# Nanobody replacements against a Crinkler domain protein

The target is the Crinkler effector protein N-terminal domain-containing protein from Jimgerdemannia flammicorona.

Target sequence: MNAINLNCLTFGDPVDRIFPVKVARTETVGELRKLIKKEKDPLFNNIPADELLLWLVSLPANDTALKNLSLENKLNPVDEIGEIVGDTSLNKKHVHIIVQLPKYYVPPSAMTPSTLSPSSIEGICV

Starting nanobody, numbered sequentially along the chain: EVQLVESGGGLVQPGGSLRLSCAASGRTSTLRTMAWFRQAPGQEREFVAGINLILGSTLYADSVRGRFTNSRDNSKNTLYLQMNSLRAEDTAVYYCAASSRNFSRLYRNWNGYNYWGQGTLVTVSS

Predicted complex (target, then binder):
């Protein structure tokens, strides 16, 4: 199979914010940044893709494992996903990629992982 | 400051099996990938199998896929290569290699690895 699902999580987010990203083994880490940005649209809309830093992990998807997270294995944007993940399947119940955002990013302060529907958008603005 | 020691080589008949071991010692927490290479007389070192130490995933050369299996014992920092259905063309010195570079990548080329063992001879002959 050419494609793989990678479980991603923004650094600092709780486990219920894990999101999968489907990526081909022939694509680069740089393309994965673009796919992550698309998956999180509109939250990352104003962040250039090259300012997303990706870190390789294999952590159980639970809050205890994430509290002790140390970012040590940065991914190189030019490397192909297949060169990182190899031939075998990944643990589907682990987080594989930690996404580190630039320090200037401020998340919506009114949102929590367990609450709200998106606000309705009234009409078209001029 | 990482040392690799291979063992388990020997003489075996075609169709037989051997299990190679690579014991890693020293500053092993800095390692990102490990691999097995082999070299027959008059030939260049050939990639056999690699493992991403973060994901636990493995990459195999086409010539050994289905016959050779990588595994590891995390408590002993030991990488194993189980070699089944051995053929005369598997005769070579087998080397354990490791990389502590900044990025996790399974290199098929020998120059991607900065630590090497001294090798163990495998002879497949009637």
């Amino acid at each position: 199979m050419n494609a793989i699902n990678l479980n991603c999580l923004t650094f600092g987010d709780p486990v219920d914010r894990i999101f999968p990203v489907k990526v081909a083994r022939t694509e680069t880490v740089g393309e994965l940044r673009k796919l992550i940005k698309k998956e999180k649209d509109p939250l990352f809309n104003n962040i250039p893709a090259d300012e997303l830093l990706l870190w390789l992990v294999s952590l159980p998807a639970n809050d205890t494992a994430l509290k002790n997270l140390s970012l040590e294995n940065k991914l190189n944007p030019v490397d192909e996903i297949g060169e990182i993940v190899g031939d075998t399947s990944l643990n589907k119940k682990h987080v594989h990629i930690i996404v580190q955002l630039p320090k200037y990013y401020v998340p919506p302060s009114a949102m929590t992982p367990s609450t709200l529907s998106p606000s309705s958008i009234e009409g078209i603005c001029v | 400051e990482v040392q690799l020691v291979e063992s388990g080589g020997g003489l075996v008949q075609p169709g037989g099996s051997l299990r190679l071991s690579c014991a890693a010692s020293g500053r092993t927490s800095t390692l990102r990938t490990m691999a097995w290479f082999r070299q027959a007389p008059g030939q260049e070192r050939e990639f056999v199998a690699g493992i991403n130490l973060i994901l636990g995933s493995t990459l195999y050369a086409d010539s050994v896929r289905g016959r050779f299996t990588n595994s590891r014992d995390n408590s002993k920092n030991t990488l194993y290569l189980q070699m089944n259905s051995l053929r005369a063309e598997d005769t070579a010195v087998y080397y354990c290699a490791a990389s502590s570079r900044n990025f996790s990548r399974l290199y098929r080329n020998w120059n991607g690895y900065n630590y090497w063992g001294q090798g163990t001879l495998v002879t497949v002959s009637s």

Every structure and every effect on binding described here is a computational prediction, not a measurement.

## Round 1: N52S

Is N52S, in the binder's CDR2, predicted to improve or spoil binding?

Result: It is predicted to spoil it badly. The binder's N52 hydrogen-bonds to the backbone of target I84, whereas serine makes no lasting contact. The shorter side chain probably cannot span the gap. The starting design remains the current lead.

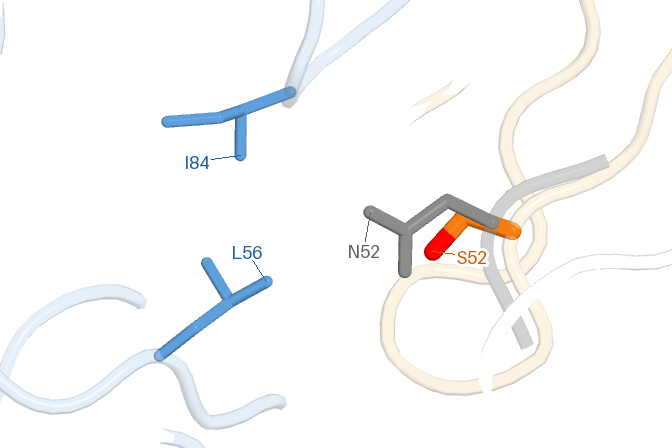
N52S beside target L56 and I84, with the old side chain in gray, the new one in orange and target residues in blue. Dashes in these pictures mark polar contacts in a single prediction; the description keeps to bonds found in a majority of the models.

## Round 2: L106E

Can L106E, in CDR3, be regarded as beneficial for predicted engagement of the target?

Result: No, it is modelled as detrimental and is dropped. The backbone hydrogen bond between binder L106 and target E83 disappears, as does the packing of binder R105 against E83. A glutamate so near an acidic target residue may push this stretch of the loop away.

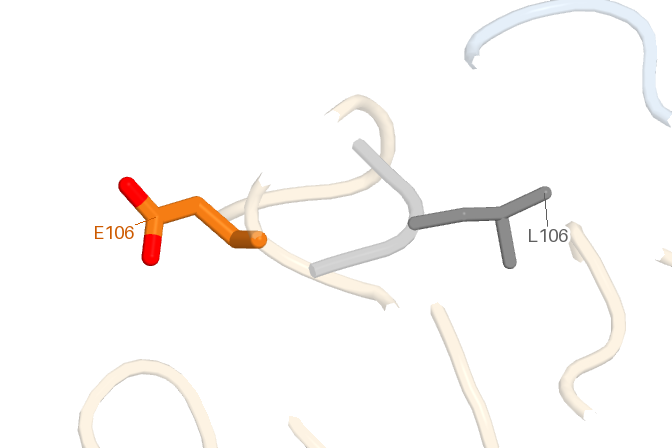
L106E, with the old binder laid onto the new pose and no target residues drawn.

## Round 3: L55F

How is the CDR2 variant L55F expected to fare against the current lead?

Result: It fares far worse in the prediction. Binder L55 nestles among target L56, I84, V85 and L90, a hydrophobic patch. With phenylalanine, the nanobody cannot be placed reliably on the target. The ring is hydrophobic too, which suggests that shape matters here as well as chemistry.

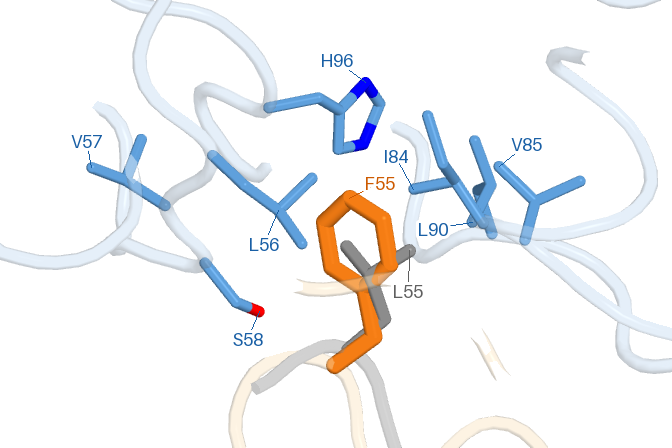
L55F among target L56, V57, I84, V85, L90 and H96.

## Round 4: L59P

Does L59P, in CDR2, tend to improve or spoil modelled binding?

Result: It spoils modelled binding severely. Binder L59 rests against target G86, and the proline variant has no dependable binding position. Proline restricts the backbone and removes its amide hydrogen, so it may distort the segment where binder T58 and Y60 hydrogen-bond to target D87.

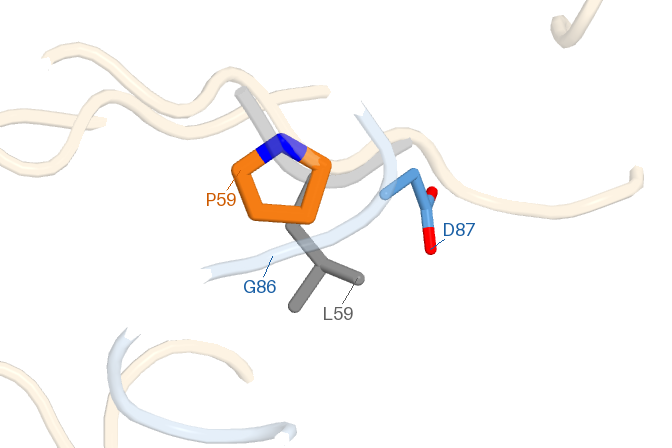
L59P laid onto the earlier design's pose, near target G86 and D87.

## Round 5: S57E

Is S57E, in CDR2, expected to benefit engagement of the target?

Result: No, it is predicted to be highly detrimental. Binder S57 hydrogen-bonds to the backbone of target V85, while glutamate leaves the arrangement of the complex uncertain. A long, charged side chain plausibly fits poorly where a small hydroxyl approaches the target's main chain.

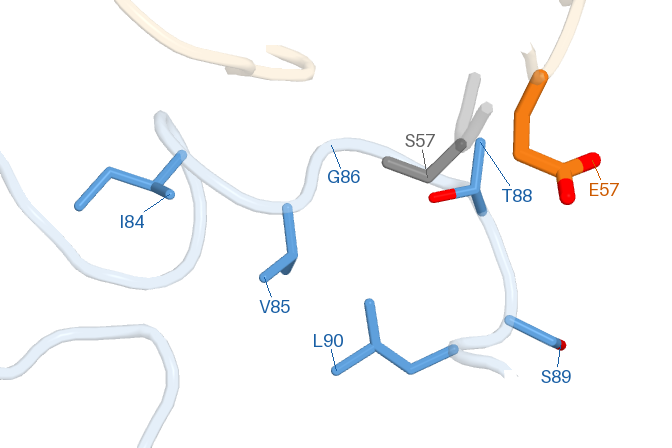
S57E beside target I84, V85, G86, T88 and L90.

## Round 6: L55A

How does the CDR2 variant L55A compare with the current lead in predicted binding?

Result: It comes out far worse, with no trustworthy model of the complex. Alanine is probably too short to cover target L56, I84, V85 and L90 as leucine does. Together with L55F, this suggests that the patch tolerates neither much less bulk nor more.

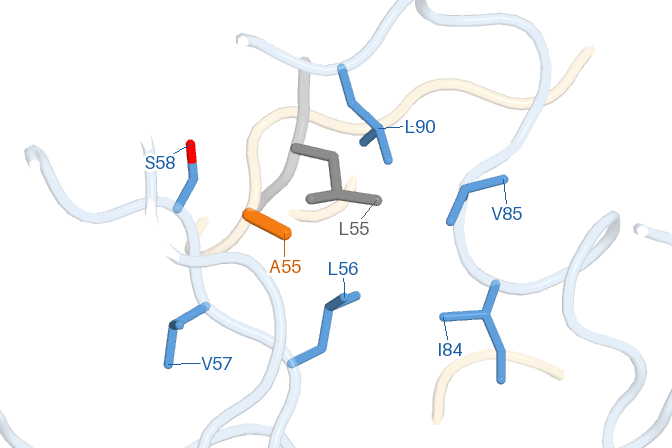
L55A facing target L56, V57, I84, V85 and L90.

## Round 7: N52Y

Should N52Y, in CDR2, be expected to improve binding or spoil it?

Result: It is expected to spoil it greatly. Asparagine's hydrogen bond to the backbone of target I84 gives way to a complex with no clear arrangement. Where serine seems too short for this position, tyrosine is likely too bulky.

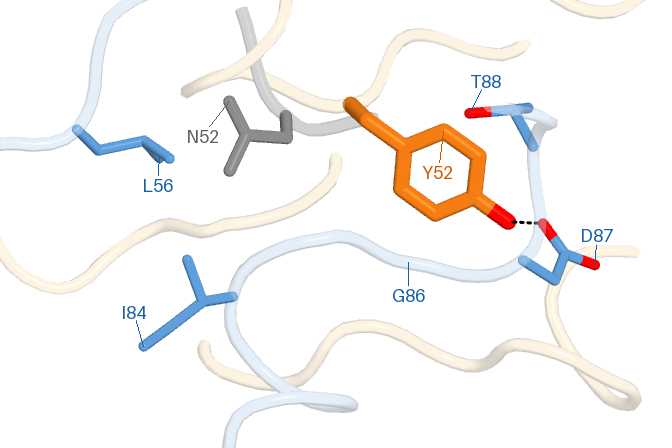
N52Y near target L56, I84, G86, D87 and T88.

## Round 8: W110F

Can W110F, in CDR3, be counted as beneficial for computed binding?

Result: Yes, it is computed to be beneficial, and the variant becomes the current lead. Neither tryptophan nor phenylalanine holds a steady contact with the target, and binder L55 actually loses its packing against target I84. The contacts do not explain the gain, though a smaller ring might help CDR3 settle within the nanobody.

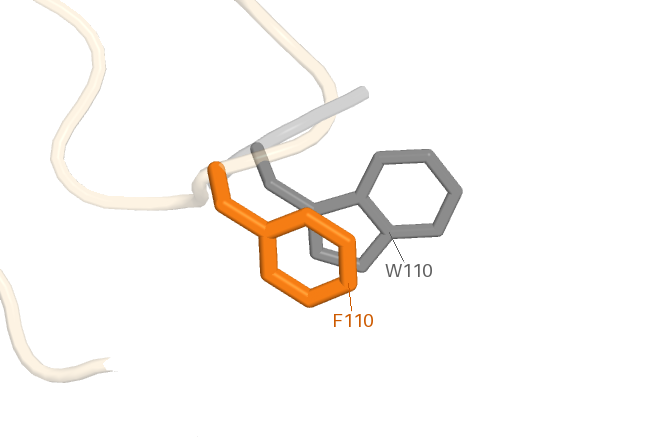
W110F, with no target residue near enough to be drawn.

## Round 9: N52D

How is the CDR2 variant N52D predicted to fare against the current lead, which now carries W110F?

Result: It is predicted to fare far worse, and no reliable docking emerges. Aspartate is about the size of asparagine, but it is negatively charged and its side chain cannot donate a hydrogen bond. The link to the backbone of target I84 therefore seems to need the neutral amide as well as the reach.

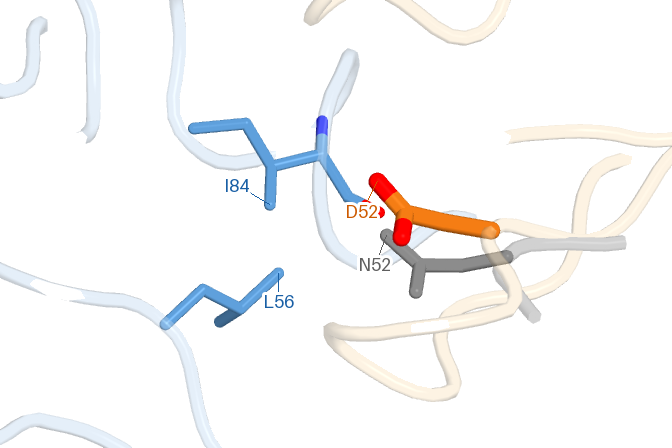
N52D laid onto the earlier design's pose, beside target L56 and I84.

## Round 10: L55K

Does the prediction have L55K, in CDR2, improving or spoiling binding?

Result: It spoils predicted binding by a wide margin. In the current lead, binder L55 lies against target L56, V85 and L90, but the lysine variant finds no convincing placement. Burying a charge among those hydrophobic side chains is probably costly.

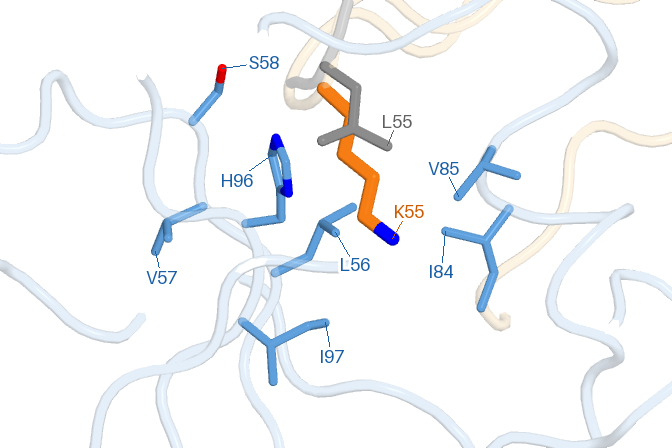
L55K laid onto the earlier design's pose, near target L56, V57, I84, V85 and H96.

## Round 11: S104A

Is S104A, in CDR3, beneficial for modelled engagement of the target?

Result: Yes, it is modelled as beneficial and joins W110F in the current lead. Serine only grazes target L56, N73 and I84, and alanine just brushes L56 and I84. Binder R32 also stops packing against target N73. No new contact accounts for the gain, although shedding a hydroxyl near hydrophobic residues may help.

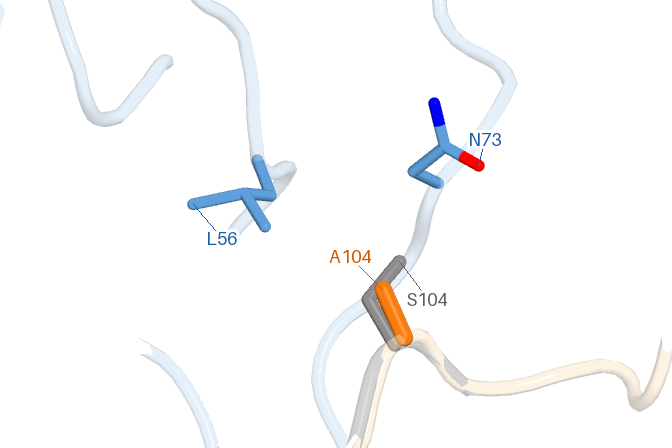
S104A near target L56 and N73.

## Round 12: R32L

How does the CDR1 variant R32L fare in the prediction, compared with the current lead?

Result: It fares about equally and is not carried forward. Binder R32 hydrogen-bonds to target N73, which leucine hardly reaches. That bond apparently adds little to predicted binding, perhaps because water can satisfy N73 just as well.

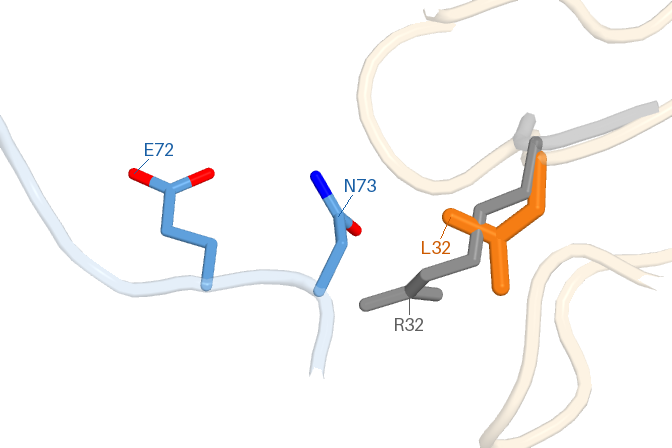
R32L beside target E72 and N73.

## Round 13: L106M

Is L106M, in CDR3, computed to improve or spoil binding?

Result: It is computed to improve it, and it joins W110F and S104A in the current lead. Methionine keeps the backbone hydrogen bond that leucine makes with target E83 and adds packing against target E83 and I84. Its flexible, unbranched side chain probably lies along this surface more readily, without bringing in a charge as glutamate does.

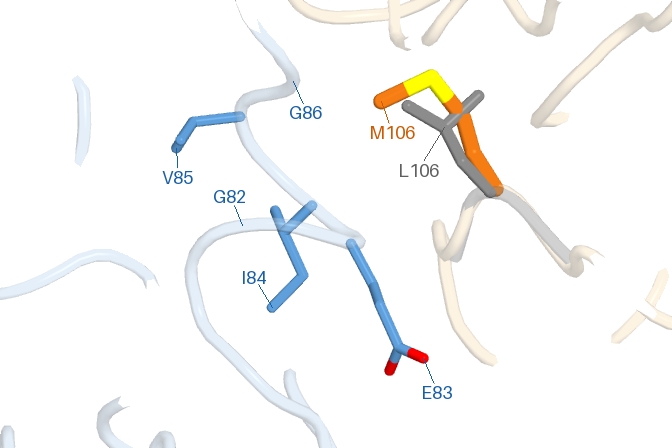
L106M alongside target G82, E83, I84, V85 and G86.

## Round 14: S57D

Can S57D, in CDR2, be regarded as beneficial for predicted binding?

Result: No, it is strongly detrimental in the prediction. Aspartate packs against target V85, G86, T88 and L90 and hydrogen-bonds to the G86 backbone, while binder M106 gains contact with target V85. However, serine's bond to the V85 backbone is gone, binder T58 loses its backbone pairing with target T88, and binder L59 leaves target G86. The new contacts seem a poor trade for the original fit along this loop.

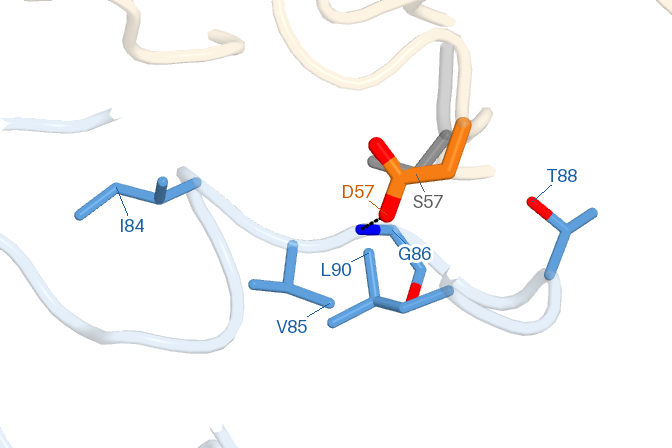
S57D beside target I84, V85, G86, T88 and L90.

## Round 15: F103K

How is the CDR3 variant F103K expected to fare relative to the current lead?

Result: It is expected to fare about the same, so F103 stays. The ring lies across target K74, L75 and N76, whereas lysine merely skims N76. Binder R32 meanwhile gains a salt bridge with target E72. Either the aromatic packing contributes little or the new bridge offsets its loss.

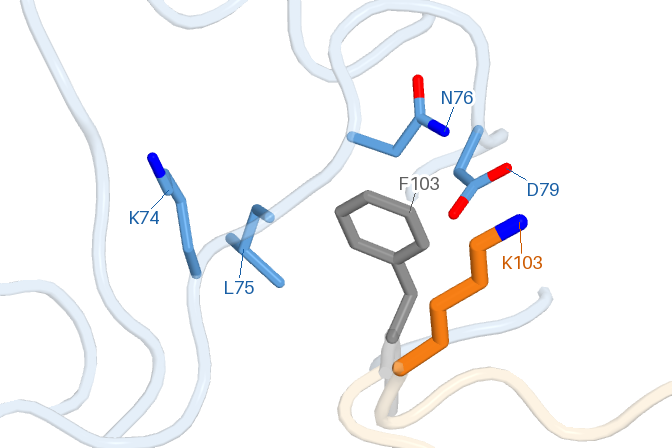
F103K near target K74, L75, N76 and D79.

## Round 16: M106H

Does M106H, in CDR3, tend to improve or spoil computed binding?

Result: It spoils computed binding heavily. Histidine keeps neither methionine's backbone bond with target E83 nor its packing against E83 and I84. Binder F103 also loses contact with target K74 and N76, and binder R105 no longer packs against target D79. A rigid, polar ring here seems to unseat the neighbouring part of CDR3.

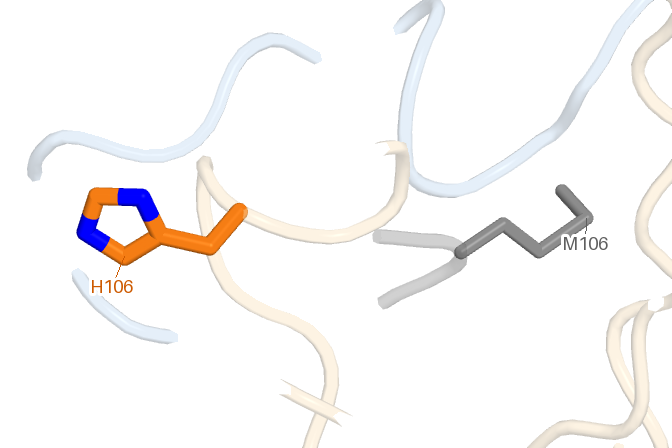
M106H, with the old binder laid onto the new pose and no target residues drawn.

## Round 17: L55P

Would L55P, in CDR2, be predicted to benefit engagement of the target?

Result: No, it is predicted to be very detrimental. In the current lead, binder L55 contacts target L56, I84, V85 and L90, while the proline variant cannot be positioned with confidence. Proline probably lacks the reach to fill this patch and may also bend CDR2.

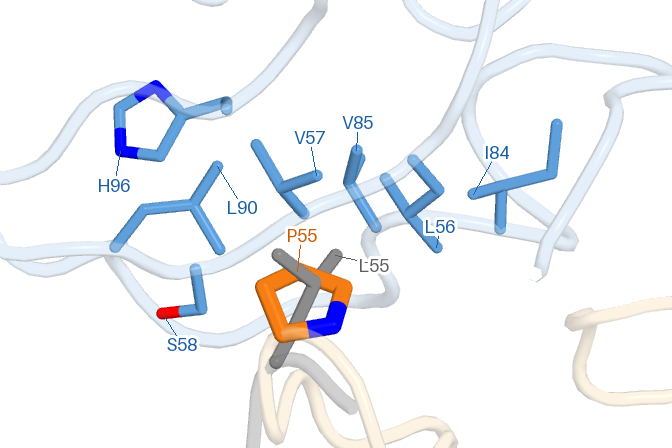
L55P laid onto the earlier design's pose, among target L56, V57, I84, V85 and L90.

## Round 18: S57F

In modelled binding, how does the CDR2 variant S57F compare with the current lead?

Result: It fares far worse in the model. Phenylalanine packs against target L56, S58, V85, T88 and L90. Binder L55 gains contact with target V57, and binder Y60 and R65 gain packing against target D87.

Yet serine's hydrogen bond to the target V85 backbone is lost, along with those from binder N52 to target I84 and from binder R32 to target N73. Binder I54 also comes off target L56. As with glutamate and aspartate, a larger side chain appears to disturb a fit that serine allows.

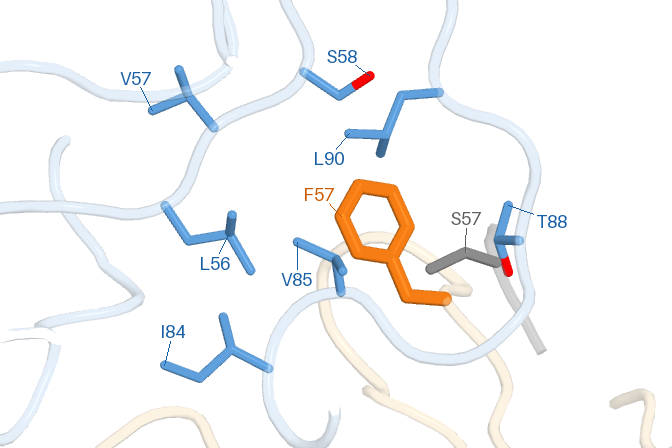
S57F among target L56, S58, V85, T88 and L90.

## The final design

The best design overall carries S104A, L106M and W110F, all in CDR3, and its predicted binding is far better than that of the starting nanobody.

Final sequence: EVQLVESGGGLVQPGGSLRLSCAASGRTSTLRTMAWFRQAPGQEREFVAGINLILGSTLYADSVRGRFTNSRDNSKNTLYLQMNSLRAEDTAVYYCAASSRNFARMYRNFNGYNYWGQGTLVTVSS

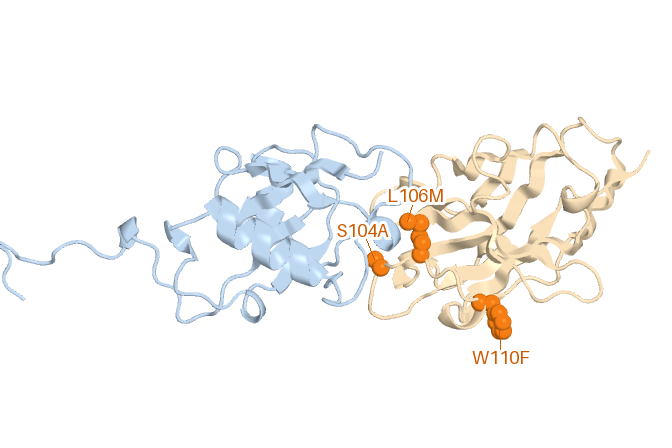
The whole final complex, with the target in pale blue, the binder in pale orange and the side chains of A104, M106 and F110 as orange spheres.

## What this target wants from a binder

The predictions favor a CDR2 that follows the target's backbone from I84 to T88 and covers the adjoining hydrophobic patch. On the binder, that means a neutral amide at N52, a small hydroxyl at S57 and a medium-sized aliphatic side chain at L55. Binder I54 and L59 add packing, while T58, Y60 and R65 hold target D87, although of these only L59 is tested, and only with proline.

In CDR3, the predictions favor flexible, nonpolar methionine at 106 against target E83 and I84, with alanine at 104 and phenylalanine at 110 for reasons the contacts leave open. In the final model, binder R105 forms salt bridges with target D79 and E83, and binder R108 with E83, which suggests that positive charge suits this area. Binder positions 32 and 103 each tolerate the replacement tried.

The predictions disfavor changes of size or charge at binder positions 52, 55 and 57, proline at 55 or 59, and glutamate or histidine at 106. They also favor preserving the existing hydrogen bonds to the target's backbone over adding packing at their expense.